Mutations in a nanobody designed against a type III secretion system chaperone

The target is a type III secretion system chaperone from Hyphomicrobiales.

Target sequence: MTDLEFLTSLIAEVGTRDDDIAGVLRTSPNSWLVRFADVDVEIEHQASRDRLVFASVIGPTLAGNREAVLEALLCYGFLWRQTGGMRMALTEPGGDVLQLFDLEAARIDLATLTNVVVNMADNTRNWRVFLAAAADAGSIAAPAQAPAVDSMIRI

Starting nanobody, numbered sequentially along the chain: QVQLVESGGGPVEAGGSLRLSCAASGRTSDIALMAWFRQAPGKEREFLSVLKWRLGTASIADSVKGRFTMSRDPAKITVYLQMNGLKPEDTAVYYCAAITLKSKYVDPGEEAFNDWGQGTQVTVSS

Modelled complex:
């Protein structure tokens, strides 16, 4: 079981390694919040599986293009190999779109933690642009970094 | 600087319900956490709940879990404490408090809350 004080020290150090991070806040014995100017990334340790779970809020879906947005979110889930397991979910029916990621806490290092948090913040911003564009245009391009050539072949 | 104003307190019979509100104003863009505390006469201040402002998720203290819930309205920059099944031992002054992120790291105890409301009295009669 990974030590919570070790995790706290490591997460606090993330705040010093990137100028875009405004601060880090411990929100409970096993949870932390990393604040960017426009995005909060929550980190929670799940003791039962010794994993870190990362979350950020993209925002609400709008009624005009909700179906198309939900389809894009589900298609993004199919790309899990390319996203490394980053995925979207609703908090509840009609709720906000939430971005999720998780990994093993054992042997976590500063470089990995920092990369995950920064990538989540960037991806949150990209998906917010996507949701705003979908509300106006009705046509949707998922914020993907790499070609999805193999995503159609496997589940 | 964030100003916090609580409302919704008052007398209530045991078993009843109240909804407290806390409206925030001032430099509200920096709010990270909003919380509810209470203090009964002659007792130390007790933590009740905390809400992560941008995420909208809340945690409730075990002592009131199942009876109290915390929520927010981002448009009004307001948090609520819904109190159900009230008991005479819930009689206290209820305070709203906020943490704003001003430094690179904060591990909040009670002293980390930098802005406090004036409090609202809740009195639960038998």
């Amino acid at each position: 079981m990974t030590d919570l004080e070790f995790l706290t020290s490591l997460i606090a150090e993330v705040g010093t390694r990137d100028d875009d991070i405004a601060g880090v806040l411990r929100t409970s014995p096993n949870s932390w919040l990393v604040r960017f100017a426009d995005v909060d990334v929550e980190i929670e340790h799940q003791a039962s599986r010794d994993r870190l779970v990362f979350a950020s809020v993209i925002g609400p879906t709008l009624a005009g293009n909700r179906e198309a947005v939900l389809e894009a979110l589900l298609c993004y889930g199919f790309l899990w190999r390319q996203t490394g397991g980053m995925r979207m979910a609703l908090t509840e029916p009609g709720g906000d779109v939430l971005q999720l990621f998780d990994l093993e806490a054992a042997r976590i290092d500063l470089a990995t933690l920092t990369n995950v948090v920064v990538n989540m913040a960037d991806n949150t911003r990209n998906w917010r642009v996507f949701l705003a564009a979908a509300a106006d245009a009705g046509s949707i391009a998922a914020p993907a970094q790499a070609p999805a050539v193999d995503s159609m072949i496997r589940i | 600087q964030v100003q916090l104003v609580e409302s919704g307190g008052g007398p209530v019979e045991a078993g009843g319900s109240l909804r407290l509100s806390c409206a925030a104003s001032g430099r509200t863009s920096d709010i990270a956490l909003m919380a509810w505390f209470r203090q009964a006469p002659g007792k130390e201040r007790e933590f009740l709940s905390v809400l992560k402002w941008r995420l909208g998720t809340a945690s409730i203290a075990d002592s009131v879990k199942g009876r109290f819930t915390m929520s927010r309205d981002p448009a009004k920059i307001t948090v609520y404490l819904q109190m159900n099944g009230l008991k005479p031992e819930d009689t206290a002054v209820y305070y709203c408090a906020a943490i704003t992120l001003k430094s690179k790291y904060v591990d909040p105890g009670e002293e980390a809350f930098n802005d406090w409301g004036q409090g609202t009295q809740v009195t639960v009669s038998s």

All structures and binding outcomes here are computed predictions, and none has been measured experimentally.

The first candidate, p.Arg54Ser + p.Ser103Gly, ranks higher than the starting design and becomes the parent. In CDR2, Arg54 forms a salt bridge with target Asp40 but lies near the positively charged target Arg35. Serine hydrogen-bonds to Asp40 and may relieve that repulsion. CDR3 position 103 only grazes target Ala22 and Gly23 either way. Binder Leu101 gains contact with target Val24 and Leu25, while binder Lys52 loses its salt bridge to target Glu42. Neither mutation can be credited alone.

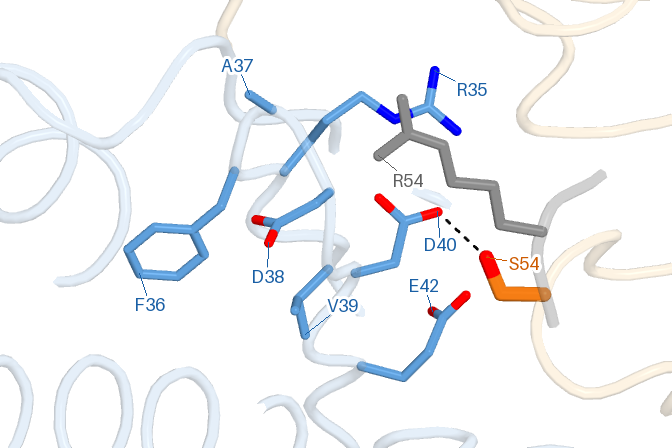
Binder p.Arg54Ser, with the old side chain in gray, the new one in orange, and target residues including Arg35 and Asp40 in blue. These views use one predicted model apiece and draw its polar contacts as dashes; a bond that most other predictions lack is treated as absent in the text.

Next, p.Leu33Thr + p.Leu55Asn ranks far lower and is discarded. In the parent, CDR1 Leu33 rests against target Leu25 and Thr27, and CDR2 Leu55 against target Glu42. The candidate cannot be placed reliably on the target, possibly because exchanging both leucines for polar residues removes too much hydrophobic surface.

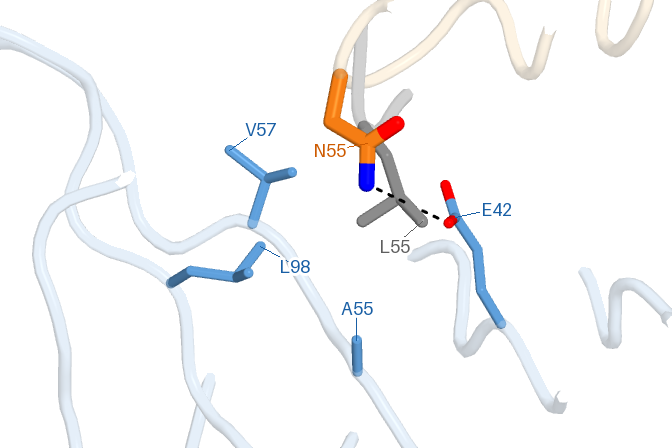
Binder p.Leu55Asn with target Glu42, Ala55, Val57 and Leu98.

The pair p.Leu55Phe + p.Lys104Thr gives a predicted gain and is carried forward. Phe55 reaches beyond target Glu42 to Ala55, Ser56, Val57 and Leu98, a largely nonpolar patch that plausibly suits a broad aromatic ring. In CDR3, position 104 trades a backbone hydrogen bond with target Ala22 for packing against Ala12 in the target helix. Binder Lys52 also recovers its salt bridge to target Glu42. Either mutation could contribute.

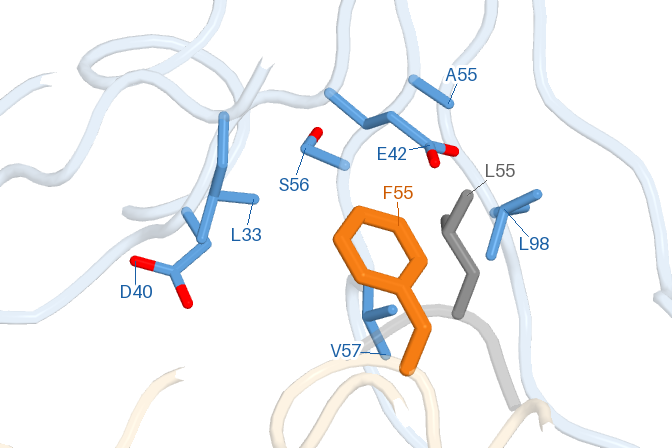
Binder p.Leu55Phe with target Glu42, Ala55, Ser56, Val57 and Leu98.

With p.Leu33Thr + p.Val106Ile, the design ranks lower, so the parent stands. The shorter Thr33 scarcely reaches target Leu25 and Thr27, whereas CDR3 position 106 contacts target Thr8 as either valine or isoleucine. Lost CDR1 packing seems the likelier cause, although it is not isolated. A new backbone hydrogen bond between binder Gly103 and target Val24 does not compensate.

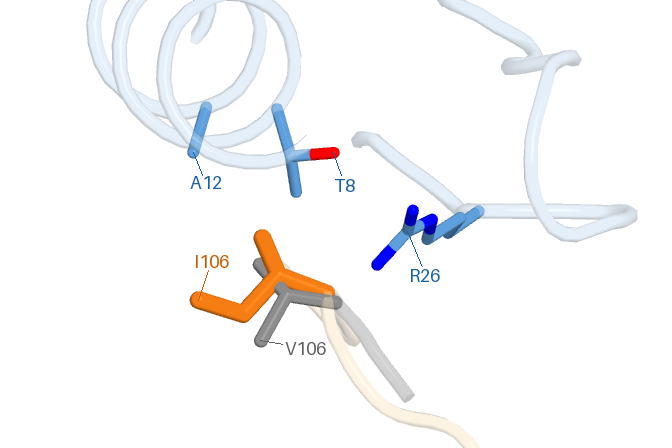
Binder p.Val106Ile with target Thr8, Ala12 and Arg26.

The mutation p.Lys102Arg leaves the rank essentially unchanged and is not adopted. Both side chains are long and positively charged, and at this CDR3 position both merely brush target Ala22.

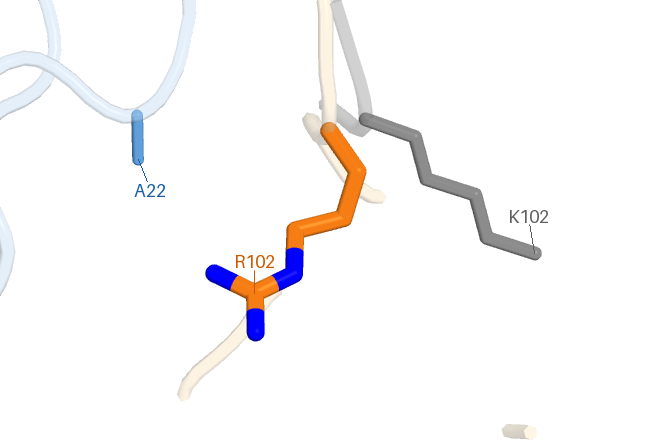
Binder p.Lys102Arg with target Ala22.

The CDR3 candidate p.Leu101Pro + p.Thr104Tyr + p.Pro108Met ranks higher and replaces the parent. Where Thr104 simply rests on target Ala12, Tyr104 hydrogen-bonds to the backbone of target Ala12 and Gly15, lies against Gly15, Ala22, Gly23 and Val24, and pairs its own backbone with Val24. These small target residues probably leave room for a ring between helix and strand. Met108, which has the amide hydrogen that proline lacks, turns a packing contact with target Arg26 into a backbone hydrogen bond and touches target Thr27. Binder Val106 also bonds to the Arg26 backbone. Pro101 gives up leucine's packing on target Gly23, Val24 and Leu25 and only skims Arg35, so the gain belongs to the set and not necessarily to each member.

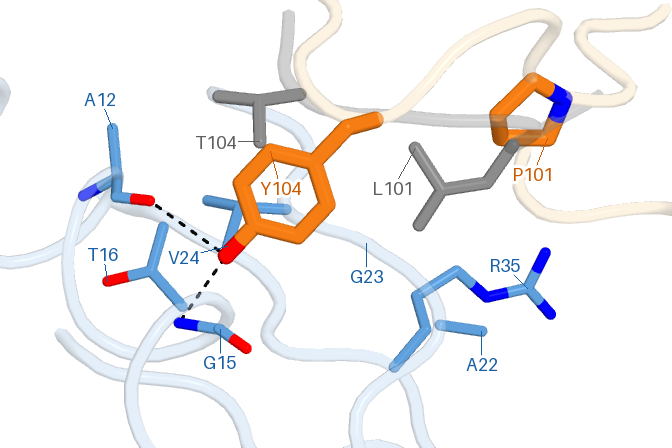
Binder p.Thr104Tyr + p.Leu101Pro with target Ala12, Gly15, Val24 and Arg35.

A predicted gain follows from p.Ile99Leu + p.Lys102Arg, and both CDR3 mutations are kept. Ile99 has no stable target contact in the parent, while Leu99 meets the hydrophobic target Leu25. Position 102 makes no lasting contact before or after. Because p.Lys102Arg alone is neutral in an earlier parent, the differently branched side chain at 99 is the probable source.

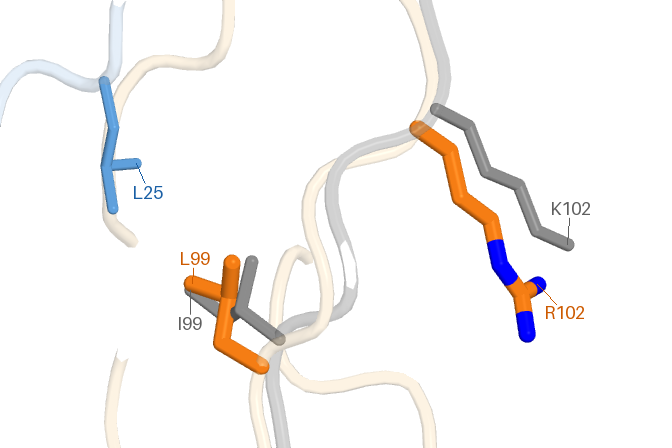
Binder p.Ile99Leu + p.Lys102Arg with target Leu25.

The combination p.Leu99Trp + p.Tyr104Leu brings a large predicted loss and is dropped. Trp99 still contacts target Leu25, as binder Pro101 now does, but binder Leu33 loses that contact. Leu104 retains the backbone bond to target Val24 and touches Gly15, yet lacks tyrosine's hydrogen bonds to the helix and most of its packing. Binder Tyr105 also parts from target Arg26. The missing tyrosine contacts, crowding by tryptophan, or both may be responsible.

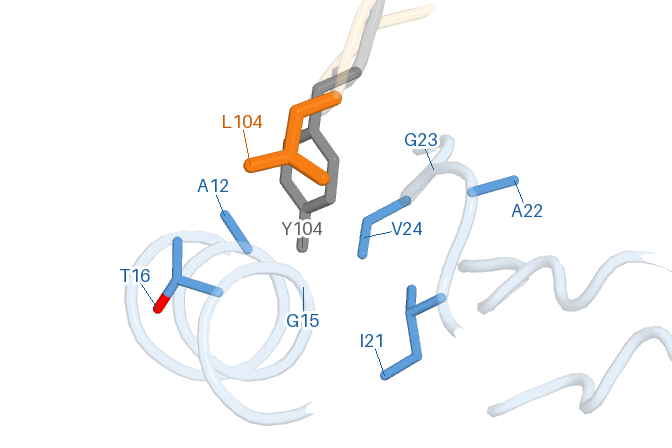
Binder p.Tyr104Leu with target Ala12, Gly15, Ala22, Gly23 and Val24.

Candidate p.Phe55Tyr + p.Tyr105Phe ranks far below the parent, which is retained. There, Phe55 covers its patch along with target Leu33 and Asp40, and CDR3 Tyr105 spans target Thr8, Ala12, Val24 and Arg26. Adding a hydroxyl to one ring and removing it from the other leaves no dependable model of the complex, so contacts cannot show which change matters.

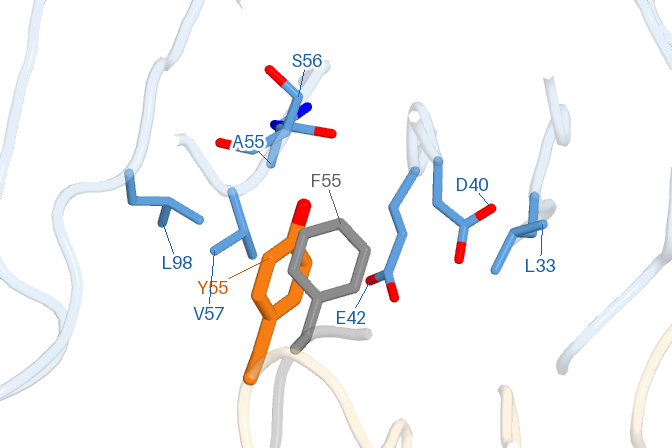
Binder p.Phe55Tyr with target Leu33, Asp40, Glu42 and Val57.

For p.Asp30Tyr + p.Phe55Trp, the predicted loss is large, and neither mutation is kept. The parent's CDR1 Asp30 makes a backbone hydrogen bond to target Arg35, while Phe55 occupies the patch around target Val57. The candidate's placement is uncertain. Tryptophan may be too bulky for that patch, or tyrosine may be unsuitable beside Arg35.

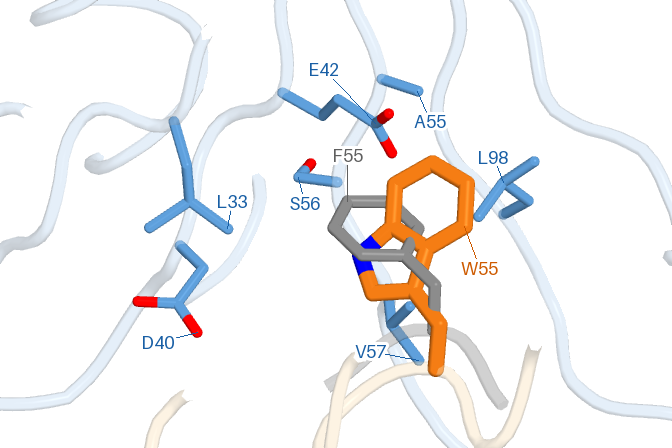
Binder p.Phe55Trp with target Leu33, Glu42, Val57 and Leu98.

The triple mutation p.Phe55Leu + p.Tyr104Arg + p.Asp107Asn ranks far lower and is set aside. It removes the rings that lie against target Val57 and Gly15, along with the negative charge of CDR3 Asp107 beside target Arg26. No convincing bound arrangement emerges. Since the starting design accommodates Leu55, that reversion alone is a doubtful explanation.

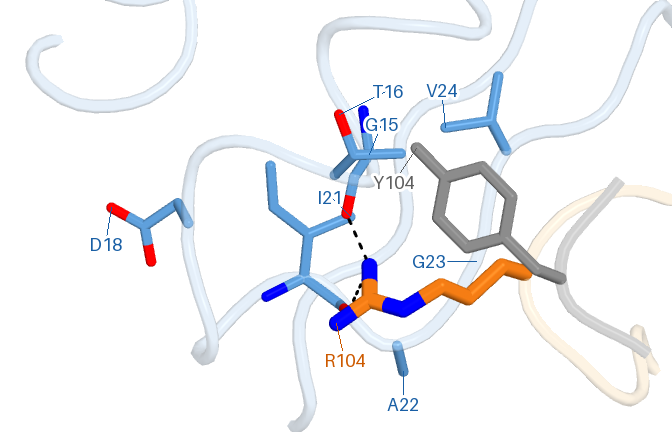
Binder p.Tyr104Arg with target Gly15, Asp18, Ile21 and Val24.

Introducing p.Phe55Val + p.Val106Tyr causes a large predicted loss, leaving the parent in place. The parent's Val106 pairs with the backbone of target Val24 and Arg26 and leans on Leu25. The candidate yields no trustworthy contacts, but tyrosine might disrupt this pairing, and valine might be too short to cover the Phe55 patch.

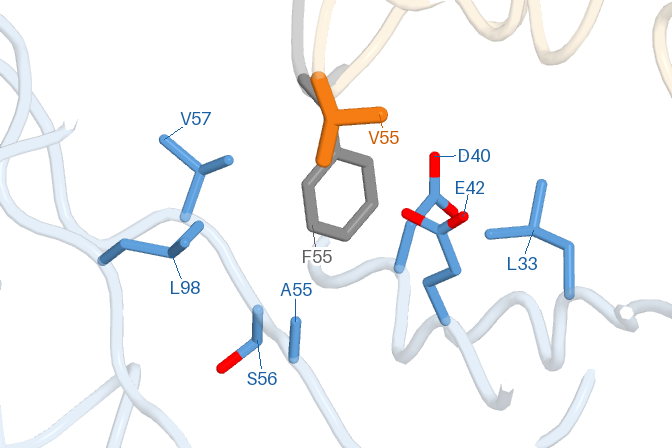
Binder p.Phe55Val with target Glu42, Ala55, Ser56 and Val57.

Candidate p.Ile31Phe + p.Tyr104Ile ranks much lower and is not carried forward. In the parent, CDR1 Ile31 hardly meets target Arg35, whereas Tyr104 engages both helix and strand. The mutated nanobody finds no well-defined position. Losing tyrosine's ring and hydroxyl is a plausible cause, though added bulk at 31 cannot be excluded.

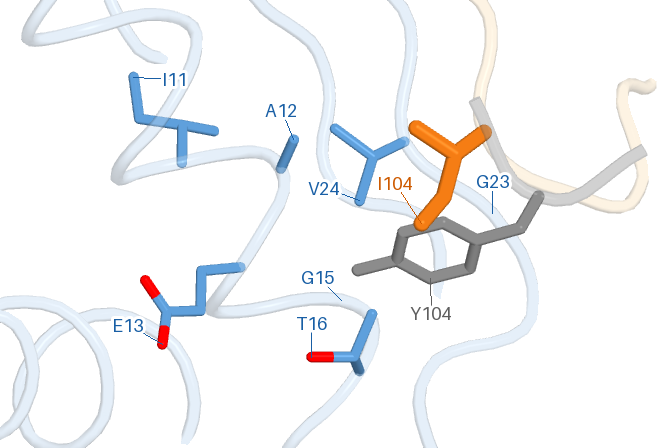
Binder p.Tyr104Ile with target Ala12, Gly15, Gly23 and Val24.

A large predicted loss accompanies p.Leu33Pro + p.Pro101Asp + p.Tyr105Ala, and the parent stays. The nanobody shifts: Pro33 touches target Thr27 and Leu33 but no longer Leu25, and Asp101 makes a backbone hydrogen bond to target Arg35. Ala105 pairs with the backbone of target Val24 and Arg26 but lacks tyrosine's packing. Binder Asp30, Lys52 and Ser54 lose their polar links to target Arg35, Glu42 and Asp40, respectively, which the new bonds apparently cannot offset.

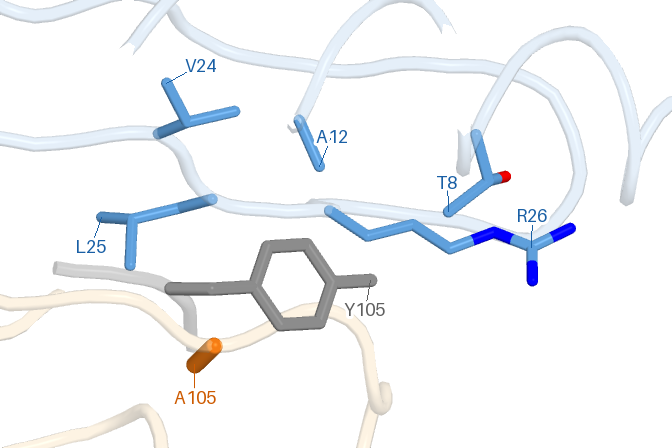
Binder p.Tyr105Ala with target Thr8, Ala12, Val24 and Arg26.

The mutation p.Gly109Ser ranks higher and is adopted. Neither residue at this CDR3 position touches the target consistently, so contacts do not explain the gain. Serine might make the loop less flexible.

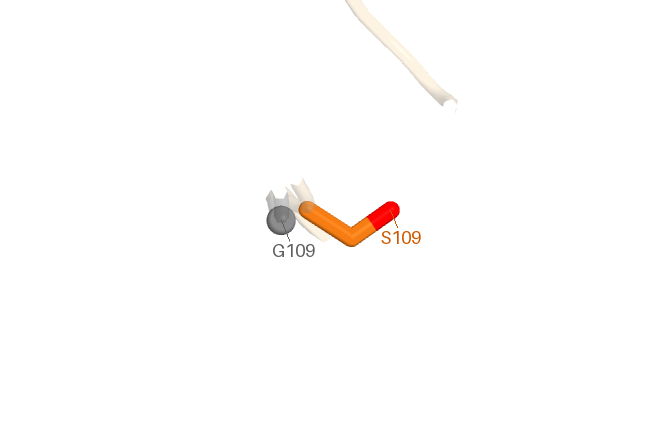
Binder p.Gly109Ser, with no target residue near enough to be drawn.

The best design is this last candidate, p.Arg54Ser + p.Leu55Phe + p.Ile99Leu + p.Leu101Pro + p.Lys102Arg + p.Ser103Gly + p.Lys104Tyr + p.Pro108Met + p.Gly109Ser relative to the start. It ranks far higher than the starting nanobody, and its interface is predicted with confidence.

Final sequence: QVQLVESGGGPVEAGGSLRLSCAASGRTSDIALMAWFRQAPGKEREFLSVLKWSFGTASIADSVKGRFTMSRDPAKITVYLQMNGLKPEDTAVYYCAALTPRGYYVDMSEEAFNDWGQGTQVTVSS

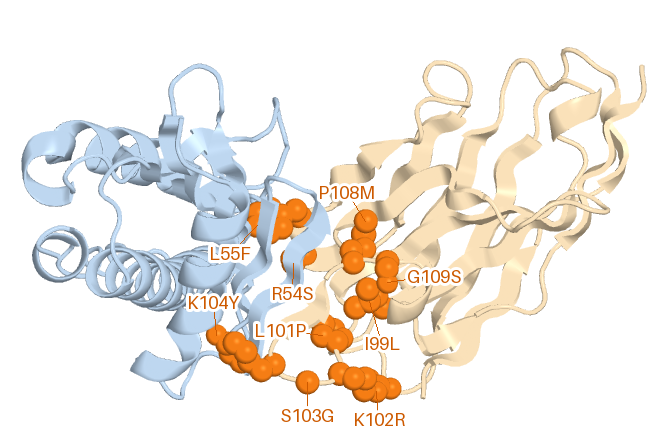
The final complex, with the target in pale blue, the binder in pale orange, and side chains that differ from the start as orange spheres.

Against this target, the predictions favor a CDR3 that pairs with the strand from target Val24 to Arg26 through the backbones of binder residues 104, 106 and 108. They favor tyrosine at binder position 104, linking that strand to the helix, and Tyr105 against target Thr8, Ala12, Val24 and Arg26. Moderately sized aliphatic side chains, binder Leu33, Leu99 and Val106, surround target Leu25. In CDR2, the preferred combination is Phe55 on the patch around target Val57, a small polar Ser54 at target Asp40, and a positive Lys52 opposite target Glu42.

The predictions argue against replacing binder Phe55, Tyr104 or Tyr105, shortening binder Leu33, or placing large aromatics at binder positions 99 and 106. Each of these cautions rests on candidates with several mutations, so the cost of any single change remains an inference.